Side-chain recognition between a nanobody and an FMN reductase

A protein surface that mixes charged and nonpolar groups poses a double problem: a binder must cover the greasy patches while replacing the water it strips from the polar ones. The site considered here, on an NAD(P)H-dependent FMN reductase from Actinomycetes, is such a surface, with helices lying beside strands. The binder is a nanobody of 118 residues. All structures and binding outcomes described here are computed predictions, and none comes from an experiment.

Target sequence: MDDWPRMAIIVDGPDPAGRAVADWLADLACHRHGIEADLLDLGAAGLPEVADRHVPTPPAVRDLAPWLAVAAGFVVVVPPRSPASLENAVVWWGPGWRGKPVAFASPAPNPDRLPALRRLRDLFTAAHAVLVDEVVGFRDPRREERAARVLDELAALATGSSTQQRKE

Starting nanobody: QVQLVESGGGLVQAGGSLRLSCAASGSISSIIVMGWYRQAPGKERELVAAIFSGGGRTYYADSVKGRFTISRDNAKNTVYLQMNSLKPEDTAVYYCAALLNGSALLYWGQGTQVTVSS

This is the structural model for those sequences.
Amino acid sequence: MDDWPRMAIIVDGPDPAGRAVADWLADLACHRHGIEADLLDLGAAGLPEVADRHVPTPPAVRDLAPWLAVAAGFVVVVPPRSPASLENAVVWWGPGWRGKPVAFASPAPNPDRLPALRRLRDLFTAAHAVLVDEVVGFRDPRREERAARVLDELAALATGSSTQQRKE
Amino acid sequence: QVQLVESGGGLVQAGGSLRLSCAASGSISSIIVMGWYRQAPGKERELVAAIFSGGGRTYYADSVKGRFTISRDNAKNTVYLQMNSLKPEDTAVYYCAALLNGSALLYWGQGTQVTVSS
């Protein structure tokens, strides 16, 4: 219990639907062995929505980066339209994602077809994250079964997967 | 919703030790991690050490590994930073910080000065 991998469930902004998905996932994880999940609402962090790399990194991004670096993995709640602030956060925290498992969930009815999901997958792939292919759709009648599989895969990747460093 | 009160800073000679304390009050059950940042004059704040709730898992910046130890007293809702083998470059204002579940906004203490003389 005390040594379970800690996952960050990331939601961006005051979107009630996205927050409901995040809360539901956190509750589901709370009742499972082998994983702990914490909710991070990036809307409170004041991340810029304009992708302008010529401005200094916001203090909120800088101050949060070390906490994200110690997370064992992530579940990103994907809104129907991708906010630039979430995409910017992925770019700004770049090296912190390397080798970490990332899964996706969404309040949208058909999340596998969302352009926002495709863009986030591309960004996380460029950052060398390890993507979990199955997406948790909150409107799916089997959402609990899907979420359980995704959380199990995340936990296995976080505890059992080795980077090249672990073989040393 | 959370108040953090630091104590224990001061002036110490190089090679000496200090113990910082951070007492938390308010919505403390929501805290997922507490830690210590430091900010030297003219520098950005940096995370020094952190301790996670529920597991006692810790984090240390490379610059303090082996010299600093973070610990928690759950009965007092207090986090400690034991700083040994202090160096002049450890001189900074040390801030207690907490991250609450459901927020990406850090809560901050007011800071305590640590000065290490050579």

Residues are numbered sequentially along each chain, without an antibody numbering scheme. In the starting model, the nanobody's framework meets target Arg62, Asp63 and Trp67, its CDR2 loop lies near target Arg6 and Val70, and its CDR3 loop runs along target Leu39 to Leu42. Mutations always refer to the nanobody. Each variant is built on and compared with the reference, the best design so far, which is initially the starting sequence.

1. G55S replaces a CDR2 glycine that has no steady contact with the target. Predicted binding is reduced. The variant cannot be placed confidently on the target, so there are no contacts to explain the loss.

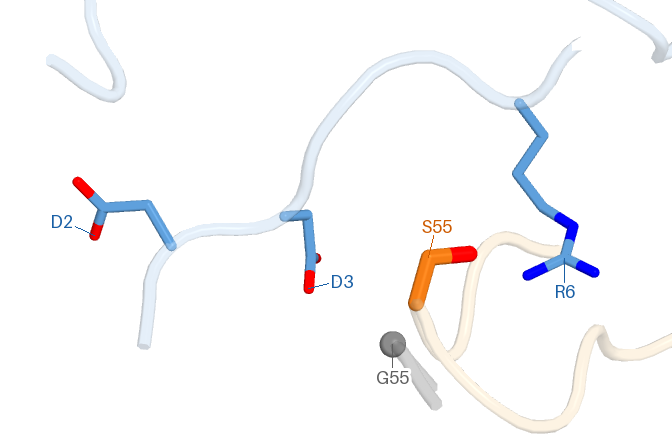
G55S is shown near target Asp2, Asp3 and Arg6, with the old side chain gray, the new one orange and target residues blue. Only one of the repeated predictions is pictured each time, with dashes for its possible hydrogen bonds; the text counts only contacts that most of the models share.

2. I32V shortens a CDR1 residue resting on target Asp38, and G54K replaces a CDR2 glycine that grazes target Glu36. Predicted binding is essentially unchanged, and neither mutation is kept. Val32 retains the contact, and Lys54 lies against Glu36 without forming a salt bridge. The nanobody's Ala104 loses a backbone hydrogen bond to target Asp41.

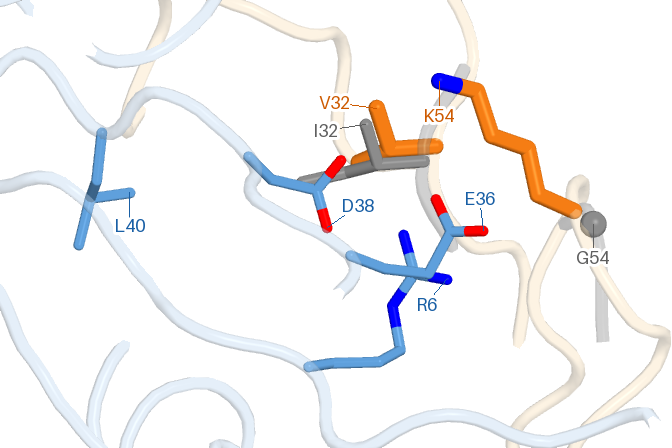
I32V and G54K are shown with target Arg6, Glu36, Asp38 and Leu40.

3. G102Y alters a CDR3 glycine whose only contact is a backbone hydrogen bond with target Leu39. Predicted binding is greatly improved, and this variant becomes the reference. Tyr102 keeps that bond, packs against target Val11, Arg19 and Leu39, and hydrogen-bonds to Asp23 and the Arg19 backbone. The backbone bond to target Asp41 passes from nanobody Ala104 to Ser103. Tyrosine probably suits this spot because its ring covers nonpolar surface while its hydroxyl finds polar partners.

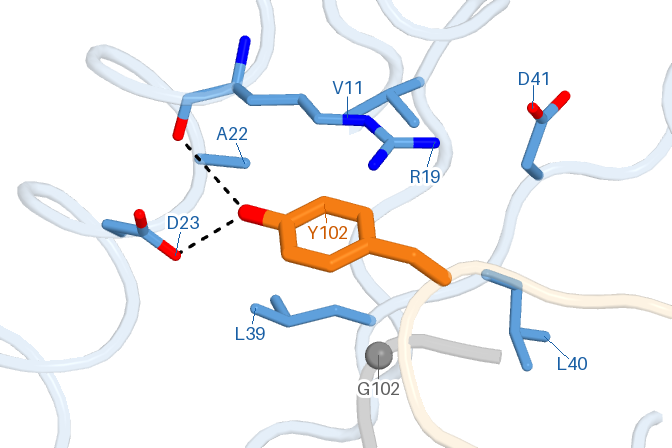
G102Y is shown with target Val11, Arg19, Asp23 and Leu39.

4. L99E puts a carboxylate in place of a CDR3 leucine that touches target Leu64. Predicted binding is sharply reduced. Glu99 sits close to target Asp38, and the framework salt bridge from Arg45 to target Asp63 disappears. Repulsion between like charges, together with lost nonpolar packing, is the likely cause.

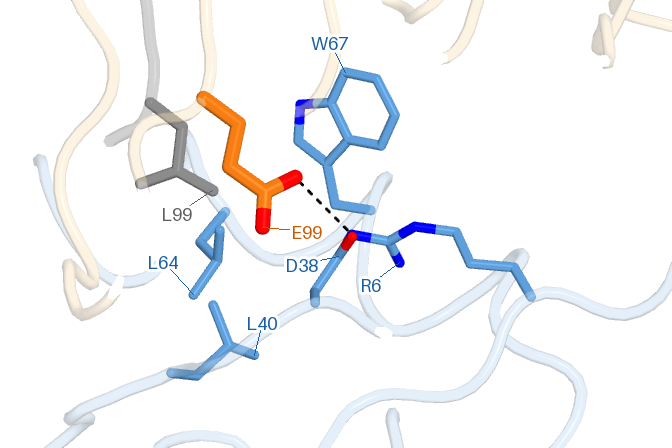
L99E is shown with target Asp38, Leu40, Leu64 and Trp67.

5. F52Y adds a hydroxyl to a CDR2 ring lying on target Arg6, Trp67 and Val70, while S103K replaces the serine whose backbone bonds to target Asp41. The pair reduces predicted binding. Tyr52 no longer touches Val70, Lys103 only brushes the target, and nanobody Tyr37 and Leu106 lose packing against target Trp67. Either mutation could be responsible.

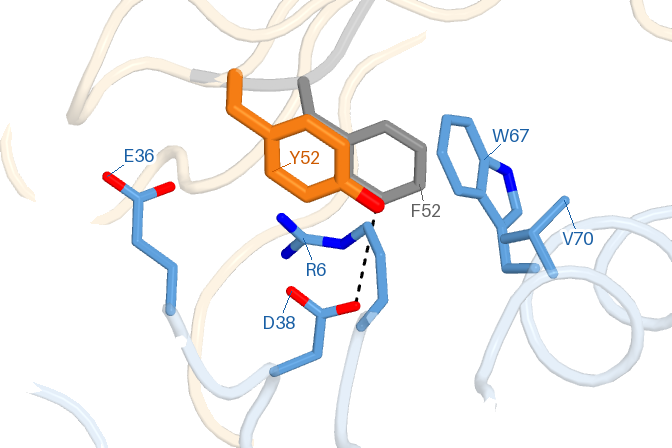
F52Y is shown with target Arg6, Trp67 and Val70.

6. G56R changes a CDR2 glycine with no lasting target contact, and S103F again replaces the backbone partner of target Asp41. Predicted binding is much reduced. Arg56 forms a salt bridge with target Asp2, but Phe103 makes little contact and the backbone bond is gone. A bridge near the chain's end may be poor compensation for disturbing CDR3, although the two effects are not separated.

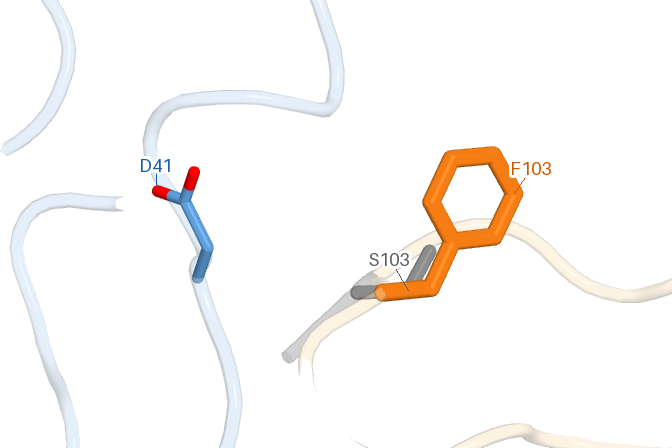
S103F is shown beside target Asp41.

7. F52Y, at the ring contacting target Arg6, Trp67 and Val70, is now paired with A104V, at a CDR3 alanine resting on target Leu42. The result is a large reduction in predicted binding. Tyr52 again loses Val70. Val104 reaches target Ala45 and Leu64 as well as Leu42, yet neighbouring Ser103 loses its bond to target Asp41. The branched side chain may displace the loop, though Tyr52 could share the blame.

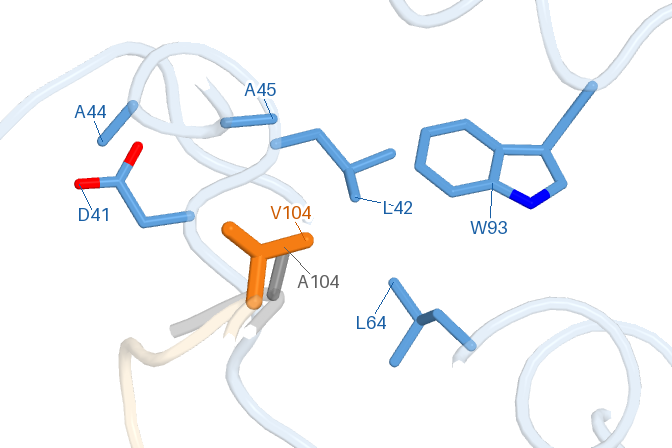
A104V is shown with target Asp41, Leu42, Ala45 and Leu64.

8. G55A, R57F, L99K and L106P are introduced together. In the reference, Gly55 skims target Asp2, Arg57 lies on target Arg6, Leu99 touches target Leu64, and Leu106 covers target Asp63 and Trp67. Predicted binding is greatly reduced. Ala55 gains a backbone hydrogen bond to target Glu36, and Phe57 stays on Arg6. Lys99 bonds to the backbone of target Leu39, but Pro106 hardly reaches Trp67 and the bond from Ser103 to target Asp41 is lost. Replacing both CDR3 leucines is a plausible cause, though no mutation is isolated.

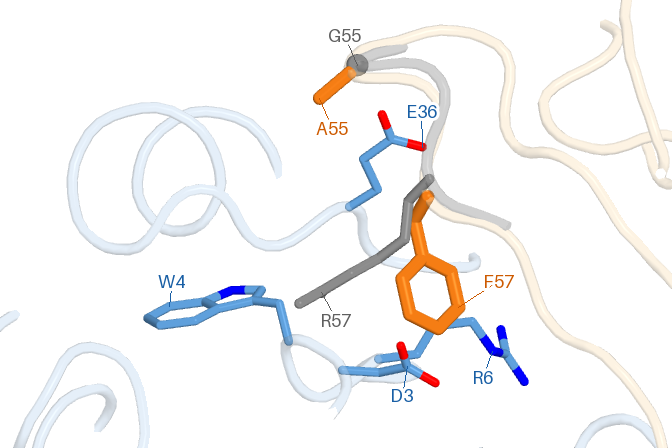
R57F and G55A are shown with target Trp4, Arg6 and Glu36, with the old binder laid onto the new pose.

9. G55R replaces the glycine skimming target Asp2, and Y59M replaces a CDR2 tyrosine that rests on target Val70. Predicted binding is improved, and both mutations enter the reference. Arg55 hydrogen-bonds to the backbone of target Asp2, packs on Trp4 and Glu36, and bonds to Glu36 through its own backbone. Flexible Met59 spreads across target Pro66, Trp67 and Val70. Both widen the contact, and either may account for the gain.

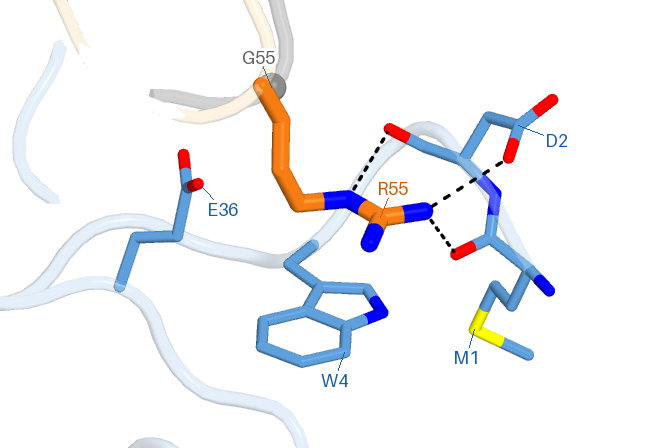
G55R is shown with target Met1, Asp2, Trp4 and Glu36.

10. V33P changes a CDR1 valine that touches target Trp67, and G54L enlarges the glycine grazing target Glu36. This variant shows reduced predicted binding. Pro33 still meets Trp67, Leu54 lies on Glu36, and CDR3 gains backbone bonds to target Asp41. However, nanobody Tyr37 and Leu47 lose packing on Trp67, and Ile32 leaves target Asp38. Proline's constrained backbone may disturb this face, but it is not tested alone.

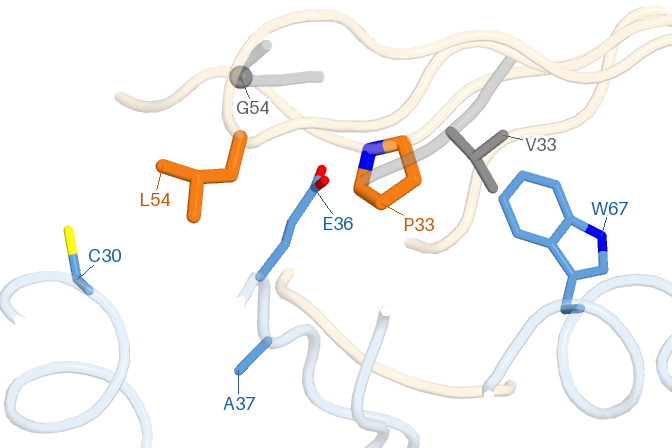
V33P and G54L are shown with target Glu36, Ala37 and Trp67.

11. Y102V removes the ring that engages target Val11, Arg19, Ala22, Asp23 and Leu39, while L105D replaces a CDR3 leucine on target Ala45. Predicted binding is strongly reduced. Both new side chains make only glancing contact, and Ser103 loses its bond to target Asp41. Valine lacks tyrosine's reach and hydroxyl, and aspartate is a poor match for a methyl group, so both probably contribute.

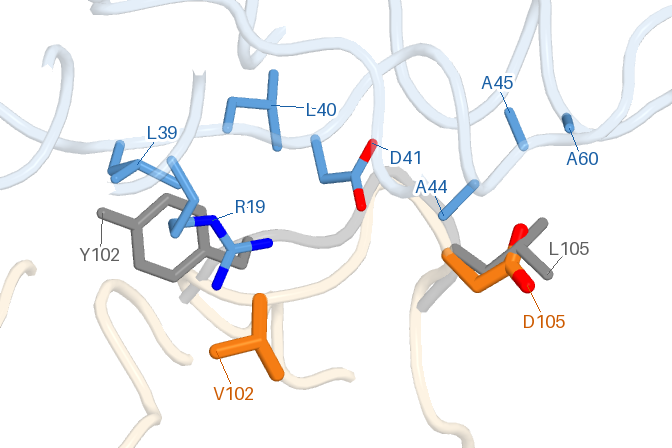
Y102V and L105D are shown with target Arg19, Leu39, Asp41 and Ala45.

12. A104L enlarges the alanine that sits against target Leu42 and Ala45. This single mutation greatly reduces predicted binding. Leu104 touches target Leu40, Asp41, Leu42 and Leu64, but nanobody Leu99 loses Leu64 and Ser103 loses its bond to Asp41. As with valine, added bulk appears to gain local contact at the expense of the loop's overall fit.

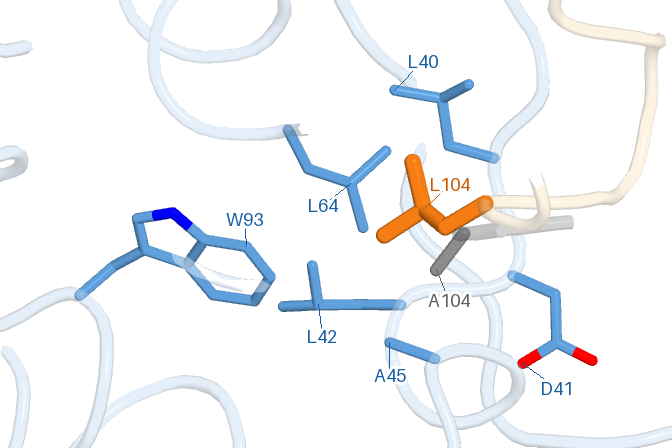
A104L is shown with target Leu40, Asp41, Leu42 and Leu64.

13. Two mutations fall in CDR1: S30R, at a serine with no steady target contact, and V33S, at the valine on target Trp67. Predicted binding is improved, and the pair is carried forward. Arg30 also stays clear of the target. Ser33 packs on Trp67 and hydrogen-bonds to it, while framework Tyr37 gives up its own bond to that residue. The contacts suggest an exchange of partners and do not clearly explain the gain.

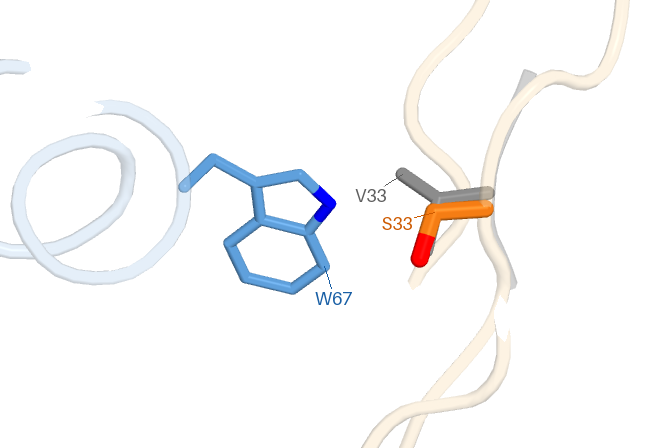
V33S is shown beside target Trp67.

14. G54V, R55S, R57E and N101Y arrive together. Beforehand, Gly54 has no steady contact, Arg55 engages target Asp2, Trp4 and Glu36, Arg57 lies on target Arg6 and bonds to the Trp4 backbone, and Asn101 grazes target Leu39. The set improves predicted binding and becomes the reference. Val54 packs on Glu36, Ser55 hydrogen-bonds to Arg6 and Glu36, Glu57 forms a salt bridge with Arg6, and Tyr101 covers Leu39. Better charge matching at Arg6 is a plausible but unisolated reason. Ser55, unfavorable in variant 1, is accommodated among these different neighbours.

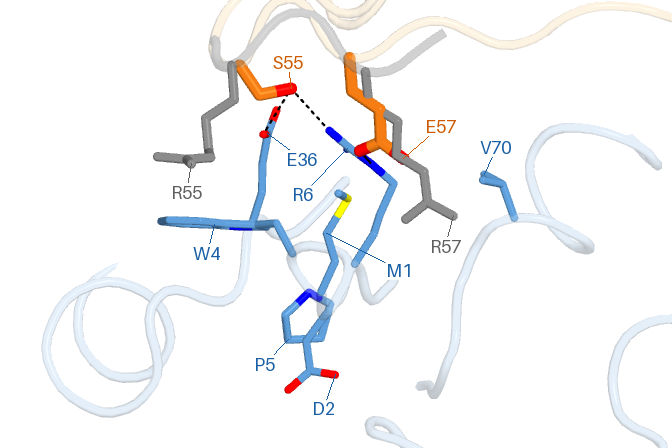
R55S and R57E are shown with target Asp2, Trp4, Arg6 and Glu36.

15. L99R replaces the leucine now packed against target Leu40, Leu64 and Trp67, and S103Y replaces the serine bonded to target Asp41. Predicted binding is severely reduced. No reliable arrangement of the complex emerges, so the cause is uncertain. The result does agree with earlier variants carrying a charge at position 99 or bulk at position 103.

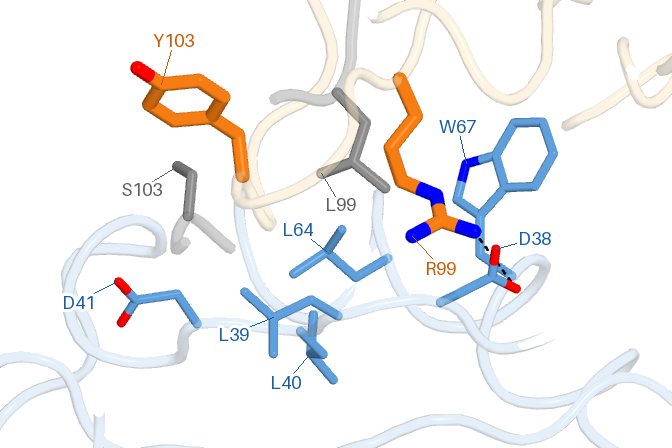
L99R and S103Y are shown with target Leu40, Asp41, Leu64 and Trp67.

16. F52Q and Y102D remove two aromatic rings, the first from target Arg6, Trp67 and Val70, the second from target Val11, Arg19, Asp23 and Leu39. A large reduction in predicted binding follows. The modelled placement is again unreliable. Both mutations presumably forfeit packing, and Asp102 could also be repelled by target Asp23.

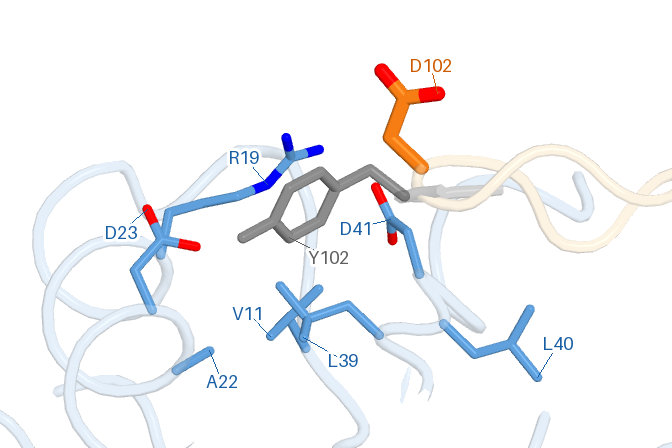
Y102D is shown with target Val11, Arg19, Asp23 and Leu39.

17. S33N changes the serine on target Trp67, and Y101N restores asparagine where tyrosine covers target Leu39. Predicted binding stays about the same, and the reference stands. Asn33 keeps the Trp67 contact, Asn101 only skims Leu39, and Glu57 loses its salt bridge with target Arg6. Neither that bridge nor the Tyr101 ring appears indispensable.

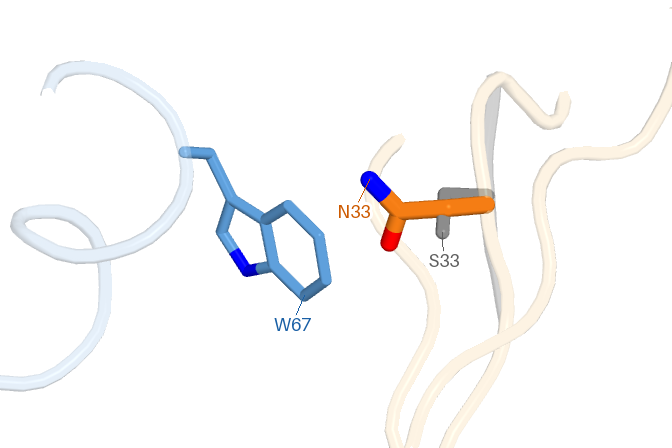
S33N is shown beside target Trp67.

The best design is variant 14, which differs from the start by S30R, V33S, G54V, G55S, R57E, Y59M, N101Y and G102Y. Its predicted binding is greatly improved over the starting nanobody's, and its interface is modelled with confidence.

Final nanobody: QVQLVESGGGLVQAGGSLRLSCAASGSISRIISMGWYRQAPGKERELVAAIFSVSGETMYADSVKGRFTISRDNAKNTVYLQMNSLKPEDTAVYYCAALLYYSALLYWGQGTQVTVSS

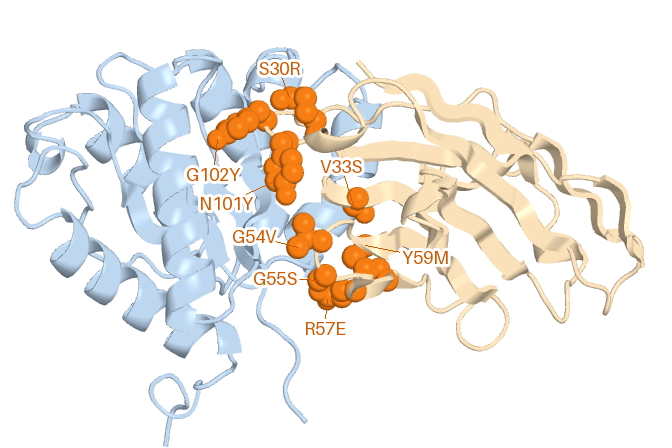
The whole final complex is shown with the target pale blue, the binder pale orange and the side chains that differ from the start as orange spheres.

Against this target, the predictions favor a CDR3 that pairs its backbone with target Leu39 and Asp41 and places a tyrosine at position 102, reaching target Val11, Arg19 and Asp23. Around that tyrosine, they favor small residues at 103 and 104 and leucine at 99, facing target Leu40, Leu64 and Trp67. Leucines at 105 and 106 are best retained, although each is changed only alongside other mutations.

On the nanobody's other loops, the preferred set is phenylalanine at 52 and methionine at 59 over target Trp67 and Val70, a small polar residue at 33, and Ser55 with Glu57 toward target Arg6 and Glu36. Framework Tyr37, Glu44 and Arg45 supply polar partners for target Arg62 and Asp63 and are never varied. The changes to avoid are charge at 99, bulk at 103 or 104, loss of the ring at 102 and, less certainly, replacement of Phe52 or proline at 33 or 106. Extra contacts tend not to improve predicted binding when they unsettle the fit of CDR3.